A lysine projecting from a helix stood out in this site on a bacterial DUF2188 domain-containing protein: acidic side chains and tyrosines from both chains of an antibody Fv converged on it. Every structure and binding effect described here came from computation, and none was measured.

Target: MAKQDTHHVVPNPDGGWNVKRGGGQKASHHTETKAEAEKIARGISKNQGTELIIHGKDGKIQRKDSHGNDPYPPQG

Starting Fv: VH: QVQLVQSGAEVKKPGASVKVSCKGSGYTSTNASIHWVRQAPGQRLEWIGEIILSYGLIYYNQKFKGRVTLTVDISASTAYMELSSLRSEDTAVYYCARKDFSSPGKPLRIVWGQGTLVTVSS VL: DVVMTQSPLSLPVTPGEPASISCRSSQSLLYDDGNTFLNWYLQKPGQSPQLLIYGASYRASGVPDRFSGSGSGTDFTLKISRVEAEDVGVYYCMQSLQDPYTFGQGTKVEIK

Predicted structure:
């Protein structure tokens, strides 16, 4: 497990959303919707013990989670 | 393009297990998930769970947690659902479905298998 | 769990006439990204489900434009502007926002 690592949900300039590891150059996943990207990123963050960082459409950070060890199911 | 072919019908006794396979043609991307859904005779569809092919992330309907195991063999393009401790109320048609996490501007694509009847009877 | 409630549960139709099916969710299906996670499926007799509508109002590929979806939040409607004989089957709404994904009871559409 990487120390102080993050995973991000960020908008893609060409549409949709990307899941990216902090400091990484390339998206690991691209999805049509933010909700899908969040579900994927939360699962990765939980498995790897990283901080999950959710951005808005404007690119600004909206929410941060400590890694979700044993998270509850996603809620709308 | 993508097609999902499921294994054949099964008849099981209470307490047994069943493992249903779902073979895809054209599994060239891990930017997708495989869902499992069942339908008991005359009843609504019921979501069992999902395996997201990247990183092997697995999400279960809590109703089935502890009795269901979802797996995938990427090299064989085959997903599996195993349900244990079968009961008569598990008699249903079991479906797999592949949901692609699509590129921007493309319509959502979901491909369904043909279904597998599992009958649990004494 | 998010409860999905459809009405009517049985809908006898005459070909050529419009049809409408309602679906209500126990929680809002609108997410903070502006998307609504409400889907409509048709299961024709003896077939696997097929996606008709996603995002409350977007038609899936290959779906005729006589099918339209509308609604927001918790109240949704599927409309068929002119029912055809091939439209018979059971229609389900389904939410895909929150695990477990849940389906409505189904609306059986049949020729009267």
């Amino acid at each position: 497990m990487a120390k102080q690592d993050t995973h991000h949900v960020v908008p893609n300039p060409d549409g949709g959303w990307n899941v990216k590891r902090g400091g990484g150059q390339k998206a690991s996943h691209h999805t049509e919707t933010k909700a899908e990207a969040e579900k994927i990123a939360r699962g990765i963050s939980k498995n790897q013990g990283t901080e999950l960082i959710i951005h808005g459409k404007d690119g600004k950070i909206q929410r941060k989670d400590s890694h979700g060890n044993d998270p509850y199911p996603p809620q709308g | 393009q993508v097609q999902l072919v499921q294994s054949g019908a099964e008849v099981k006794k209470p307490g047994a297990s069943v493992k249903v396979s779902c073979k895809g043609s054209g599994y060239t991307s891990t930017n997708a998930s495989i869902h499992w859904v069942r339908q008991a005779p005359g009843q609504r569809l019921e979501w069992i769970g999902e395996i997201i092919l990247s990183y092997g992330l697995i999400y279960y309907n809590q109703k089935f947690k502890g009795r269901v195991t979802l797996t995938v063999d990427i090299s064989a393009s085959t997903a599996y659902m195993e349900l244990s401790s079968l009961r008569s109320e598990d008699t249903a048609v079991y479906y797999c479905a592949r949901k692609d996490f699509s590129s921007p501007g493309k319509p959502l694509r979901i491909v369904w298998g043909q279904g597998t009847l599992v009958t649990v009877s004494s | 769990d998010v409860v999905m409630t459809q009405s009517p549960l049985s809908l006898p139709v005459t070909p050529g006439e419009p049809a409408s099916i309602s679906c209500r969710s126990s929680q809002s299906l609108l997410y903070d990204d502006g998307n609504t996670f409400l889907n409509w499926y048709l299961q024709k007799p003896g077939q696997s489900p097929q996606l008709l509508i996603y995002g409350a109002s977007y038609r899936a590929s290959g779906v005729p434009d006589r099918f339209s979806g509308s609604g927001s939040g918790t109240d949704f409607t599927l409309k068929i502007s002119r029912v055809e004989a091939e439209d018979v089957g059971v229609y389900y709404c389904m939410q895909s926002l929150q695990d477990p994904y849940t389906f409505g009871q189904g609306t059986k559409v049949e020729i009267k």

Antibody residues carry the prefix HC (heavy chain) or LC (light chain) and are numbered sequentially along each chain; residues without a prefix belong to the target. The lysine, K39, formed salt bridges with HC E50 and LC D99 and hydrogen bonds with HC Y59 and LC Y101. HC Y55, HC L57 and HC F101 covered a largely nonpolar patch around I40, G43 and I44, while CDR-L1 lay against T33, K34, A35 and E38. Each design was made from, and compared with, the best one so far, called the reference.

## Design 1: HC Y59E and LC F37W

Swapping in HC Y59E and LC F37W together had a negative predicted effect. HC Y59 had rested against K39 and hydrogen-bonded to its backbone, while LC F37 had covered T33 and A35. The variant could not be placed reliably on the target. Glutamate may have been a poor substitute for the ring, or tryptophan too bulky, but neither swap could be singled out.

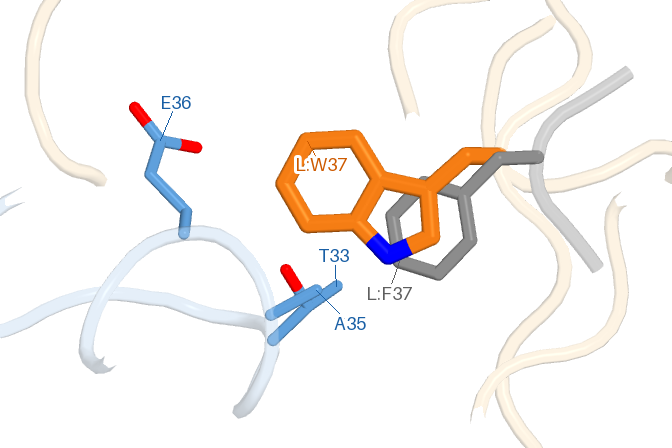
LC F37W beside T33, A35 and E36, with the old side chain in gray, the new one in orange and target residues in blue. Throughout, dashed lines are the polar contacts of just the one model drawn; a bond that most other predictions lack is treated as absent in the text.

## Design 2: HC S103P

HC S103P was predicted to be tolerated, without a gain, and was not kept. The serine, in CDR-H3, had only grazed E32, and the proline only grazed H30. Neither engaged the target much, and the loop apparently accepted a stiffer backbone here.

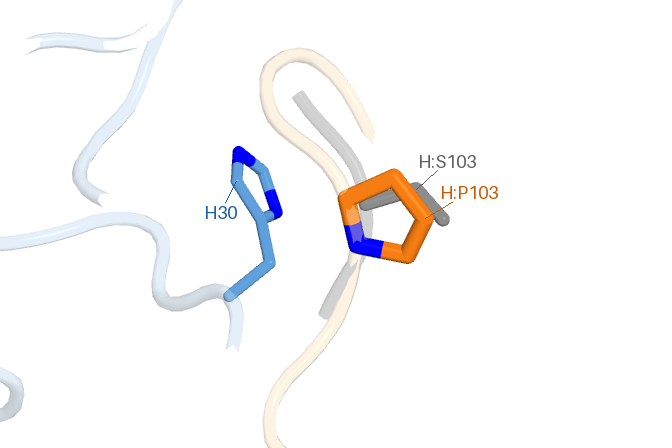
HC S103P with target residue H30.

## Design 3: LC D99Y

With LC D99Y, the Fv was predicted to bind more weakly. The CDR-L3 aspartate had formed a salt bridge with K39, and no dependable binding geometry emerged once it was replaced. Tyrosine can hydrogen-bond but offers a lysine no countercharge, which probably accounted for the loss.

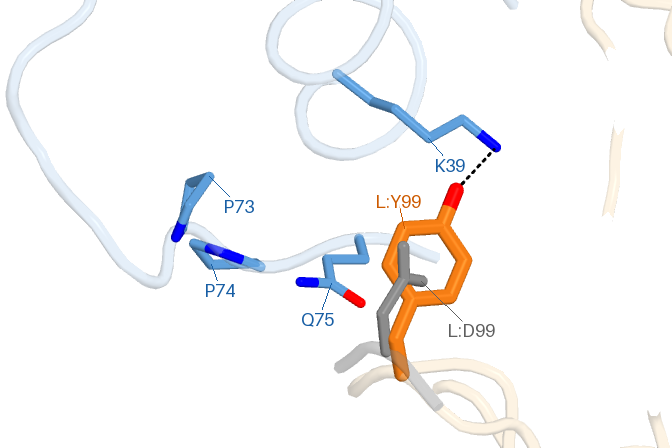
LC D99Y with target residues K39, P73, P74 and Q75.

## Design 4: HC Y55W

The swap HC Y55W left predicted binding about the same. The CDR-H2 tyrosine had lain against H29 and I44. Tryptophan kept that packing, reached Q48 and added a hydrogen bond to H29. The contacts did not explain why these additions brought no advantage, and the tyrosine stayed.

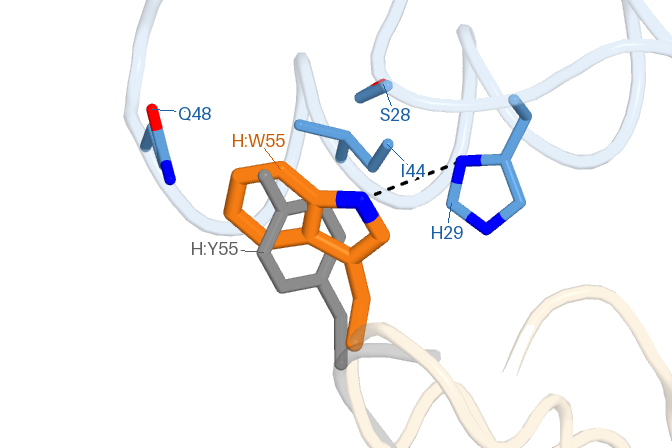
HC Y55W among target residues S28, H29, I44 and Q48.

## Design 5: HC L57Q

HC L57Q brought a predicted loss. The CDR-H2 leucine had sat on I40 and G43, where glycine's lack of a side chain leaves the helix surface open to close approach. Where the glutamine would sit remained uncertain, but its polar amide was probably ill suited to this nonpolar patch.

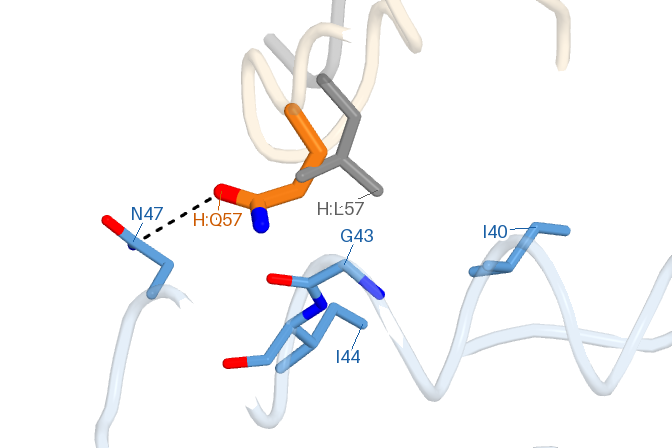
HC L57Q with target residues I40, G43, I44 and N47.

## Design 6: LC Y31R and LC D32G

When LC Y31R was combined with LC D32G, the modelled interface deteriorated. In CDR-L1, LC Y31 had packed against A35 and E38 and hydrogen-bonded to the latter. LC D32 had paired with K34, although it also lay near the like charge of E38. The variant had no well-defined placement, and losing the ring, the salt bridge or both could have been responsible.

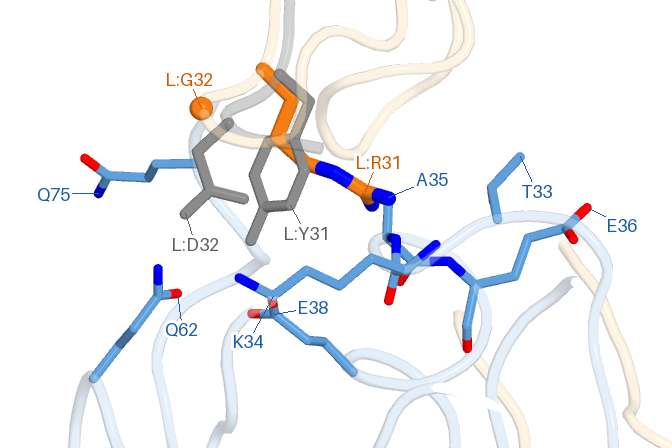
LC Y31R and LC D32G laid onto the reference pose, near target residues K34, A35 and E38.

## Design 7: HC S103M and LC N35S

The pair HC S103M and LC N35S gave a predicted gain and became the reference. HC M103 merely brushed E32, as the serine had, and LC S35 lay against T33, as the asparagine had. The new contacts were elsewhere in CDR-L1: LC D32 now packed against K34, and LC D33 against W17. A smaller neighbour may have let that loop settle closer, but the contribution of each swap was not isolated.

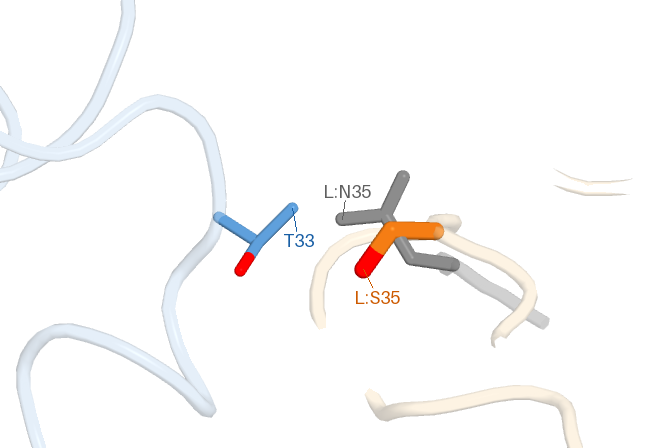
LC N35S beside target residue T33.

## Design 8: LC D33L and LC F37M

Together, LC D33L and LC F37M were predicted to be highly damaging. LC D33 had nestled against W17 and K34, hydrogen-bonding to W17, to the K34 backbone and, through its own backbone, to K57. LC F37 had covered T33 and A35. The new contacts could not be established. Leucine's side chain cannot accept hydrogen bonds, making it a plausible cause, though the methionine may have contributed.

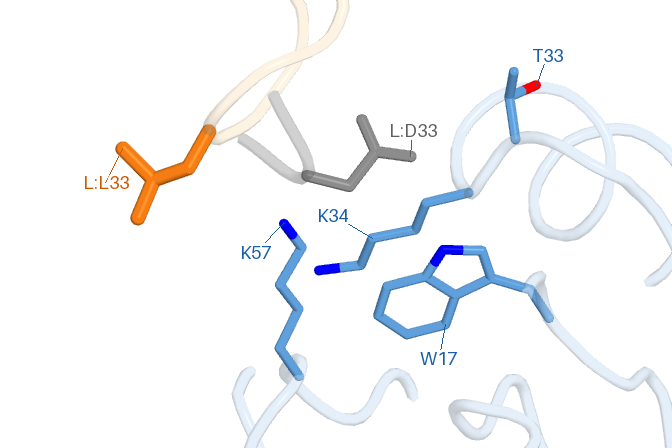
LC D33L superimposed on the reference pose, with target residues W17, T33, K34 and K57.

## Design 9: LC D32W

LC D32W produced a large predicted loss. In this reference, the aspartate had leaned on K34 and formed salt bridges with K34 and R63. The tryptophan variant yielded no trustworthy model of the complex. A bulky neutral ring presumably matched these basic residues much less well than a compact acid did.

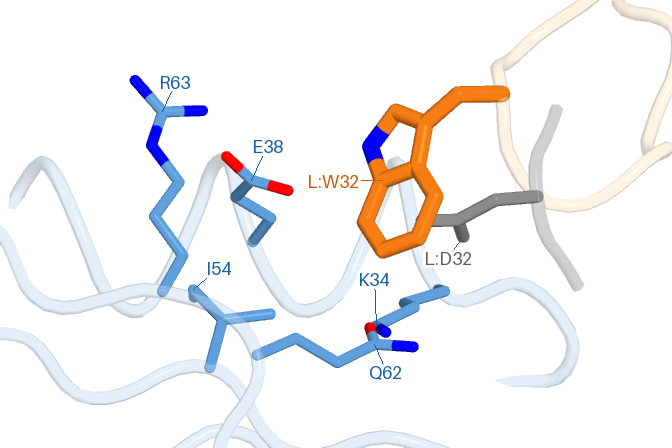
LC D32W with target residues K34, E38, I54, Q62 and R63.

## Design 10: LC D33I

An Fv carrying LC D33I was predicted to bind far more weakly. Its position on the target was unresolved, but an isoleucine side chain could not reproduce the aspartate's hydrogen bonds to W17 and the K34 backbone. Unlike design 8, this swap isolated the position, and it suggested that a small polar group mattered more here than hydrophobic bulk.

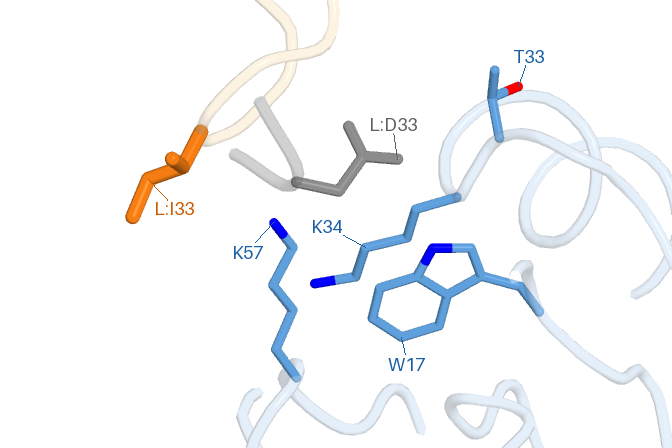
LC D33I laid onto the reference pose, with target residues W17, T33, K34 and K57.

## Design 11: LC Y58K

The predicted effect of LC Y58K was positive, and the swap was carried forward. The CDR-L2 tyrosine had made no consistent contact with the target, whereas lysine reached E32 and formed a salt bridge. This new charge pair apparently outweighed the loss of packing between HC F101 and E36.

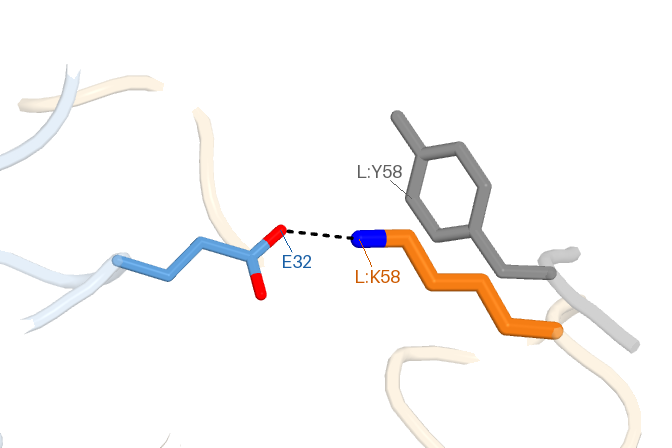
LC Y58K with target residue E32.

## Design 12: HC M103D and HC K106H

With HC M103D and HC K106H, the modelled interface deteriorated sharply. HC M103 had skimmed H30 and E32, and its replacement skimmed only H30. HC K106 had just reached E32, while the histidine found no steady partner. The backbone hydrogen bond from HC S102 to E36 also disappeared. Such modest contact changes hardly explained so large an effect. Both swaps, however, made CDR-H3 more negative, which may have been unfavourable near E32 and E36.

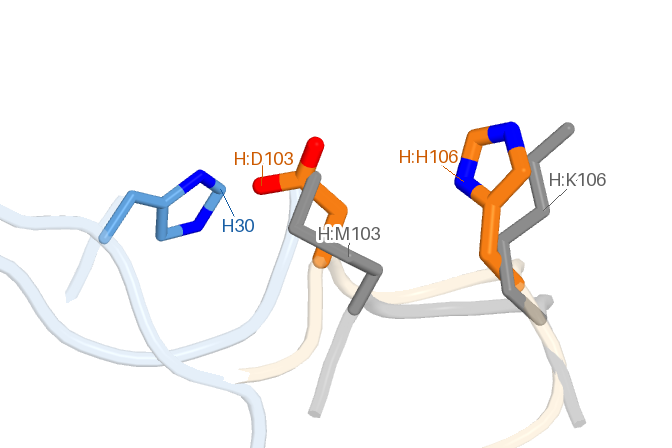
HC M103D and HC K106H with target residue H30.

## Design 13: LC F37L

LC F37L was predicted to be advantageous and entered the reference. Leucine covered T33 and A35, as phenylalanine had, but the surrounding contacts shifted. The framework residue LC Y54 came against E32, and HC S102 exchanged its hydrogen bonds with E32 and E36 for a backbone bond to H30. HC L57 lost a contact with I44, and LC D32 moved near the like charge of E38. The smaller side chain may have allowed a better overall fit, although these mixed changes offered no single explanation.

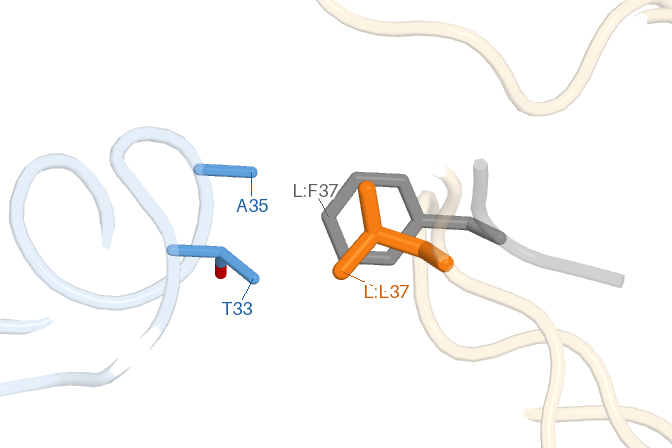
LC F37L beside target residues T33 and A35.

## Design 14: LC D32F

For LC D32F, the predicted effect was negative. The aspartate's packing and salt bridge with K34 were lost, and phenylalanine made no lasting contact in return. Neither relief from the nearby charge of E38 nor new packing between LC K58 and E32 appeared to compensate. As with tryptophan, an aromatic ring seemed a poor exchange for the acid.

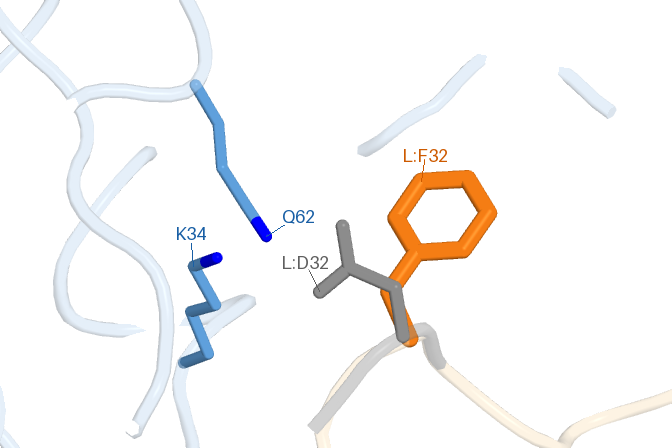
LC D32F with target residues K34 and Q62.

## Design 15: LC Y31V

The swap LC Y31V led to a large predicted loss. Tyrosine had stretched across K34, A35 and E38 and hydrogen-bonded to E38, whereas valine scarcely reached K34 and A35. LC D32 also stopped packing against K34 and drew away from E38, and LC L37 left A35. The ring therefore seemed to support the seating of its neighbours as well.

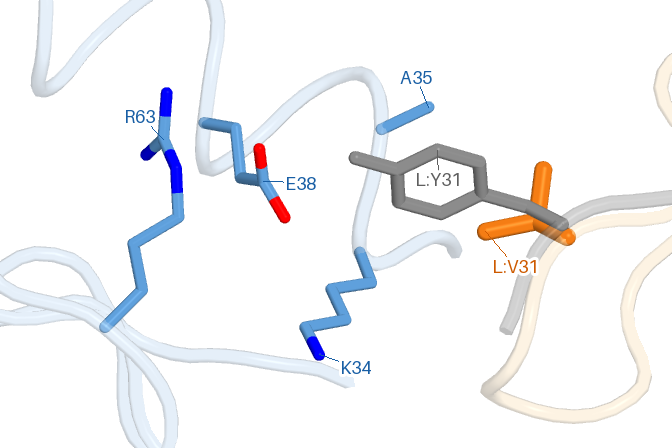
LC Y31V with target residues K34, A35, E38 and R63.

## Design 16: HC M103K

HC M103K was neutral in its predicted effect, so methionine was retained. Both side chains made only glancing contact with H30. Lysine gained no acidic partner here, suggesting that extra positive charge in CDR-H3 was not sufficient in itself to help.

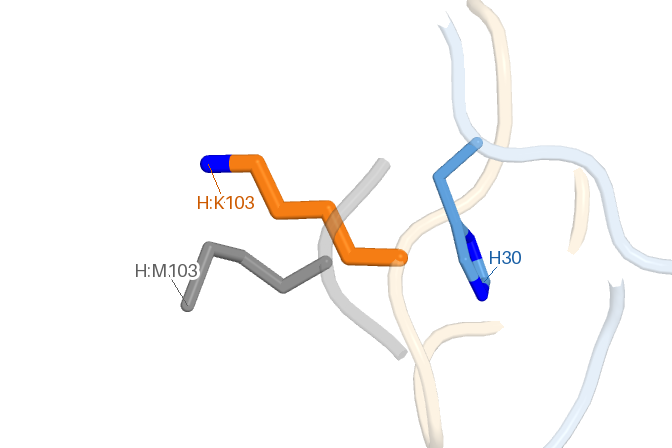
HC M103K beside target residue H30.

## Design 17: LC Y31D

LC Y31D was predicted to be damaging. Aspartate hydrogen-bonded to the backbone of A35 but gave up the tyrosine's packing and its bond to E38, and LC L37 again lost contact with A35. The new hydrogen bond may explain why the loss was smaller than with valine.

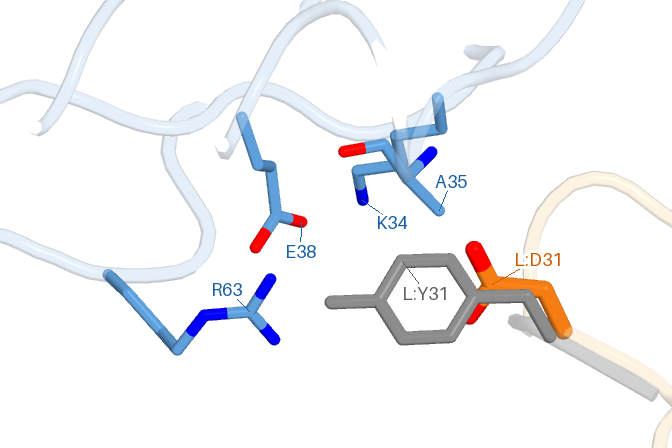
LC Y31D with target residues K34, A35, E38 and R63.

## The resulting interface

Design 13 was the best overall, carrying HC S103M, LC N35S, LC F37L and LC Y58K. It was predicted to bind far more tightly than the starting Fv, and its interface was modelled with moderate confidence.

Final Fv: VH: QVQLVQSGAEVKKPGASVKVSCKGSGYTSTNASIHWVRQAPGQRLEWIGEIILSYGLIYYNQKFKGRVTLTVDISASTAYMELSSLRSEDTAVYYCARKDFSMPGKPLRIVWGQGTLVTVSS VL: DVVMTQSPLSLPVTPGEPASISCRSSQSLLYDDGSTLLNWYLQKPGQSPQLLIYGASKRASGVPDRFSGSGSGTDFTLKISRVEAEDVGVYYCMQSLQDPYTFGQGTKVEIK

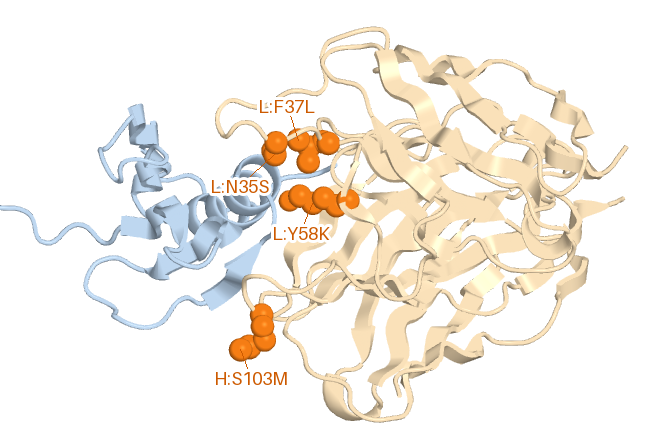
The whole final complex, with the target in pale blue, the Fv in pale orange and the side chains that differ from the start as orange spheres.

The predictions favoured a binder whose CDR-L1 closely matched the start of the target helix. That meant a tyrosine at LC 31 spanning K34, A35 and E38, an aspartate at LC 32 pairing with K34, and another at LC 33 hydrogen-bonding to W17 and the K34 backbone. Leucine was preferred to phenylalanine at LC 37, over T33 and A35. Serine at LC 35 was favoured together with methionine at HC 103, though their separate roles remained unknown.

Elsewhere, the models favoured charges with specific partners, namely an acid at LC 99 for K39 and a lysine at LC 58 for E32, along with a nonpolar side chain at HC 57 over I40 and G43. HC 55 accepted either tyrosine or tryptophan, and HC 103 accommodated several side chains. HC Y59 and HC K106 were replaced only in unfavourable pairs, so keeping them was the cautious choice. The predictions argued against exchanging the LC aspartates for hydrophobic or aromatic residues, shortening LC Y31, placing a polar group on the nonpolar patch and, more tentatively, making CDR-H3 more negative.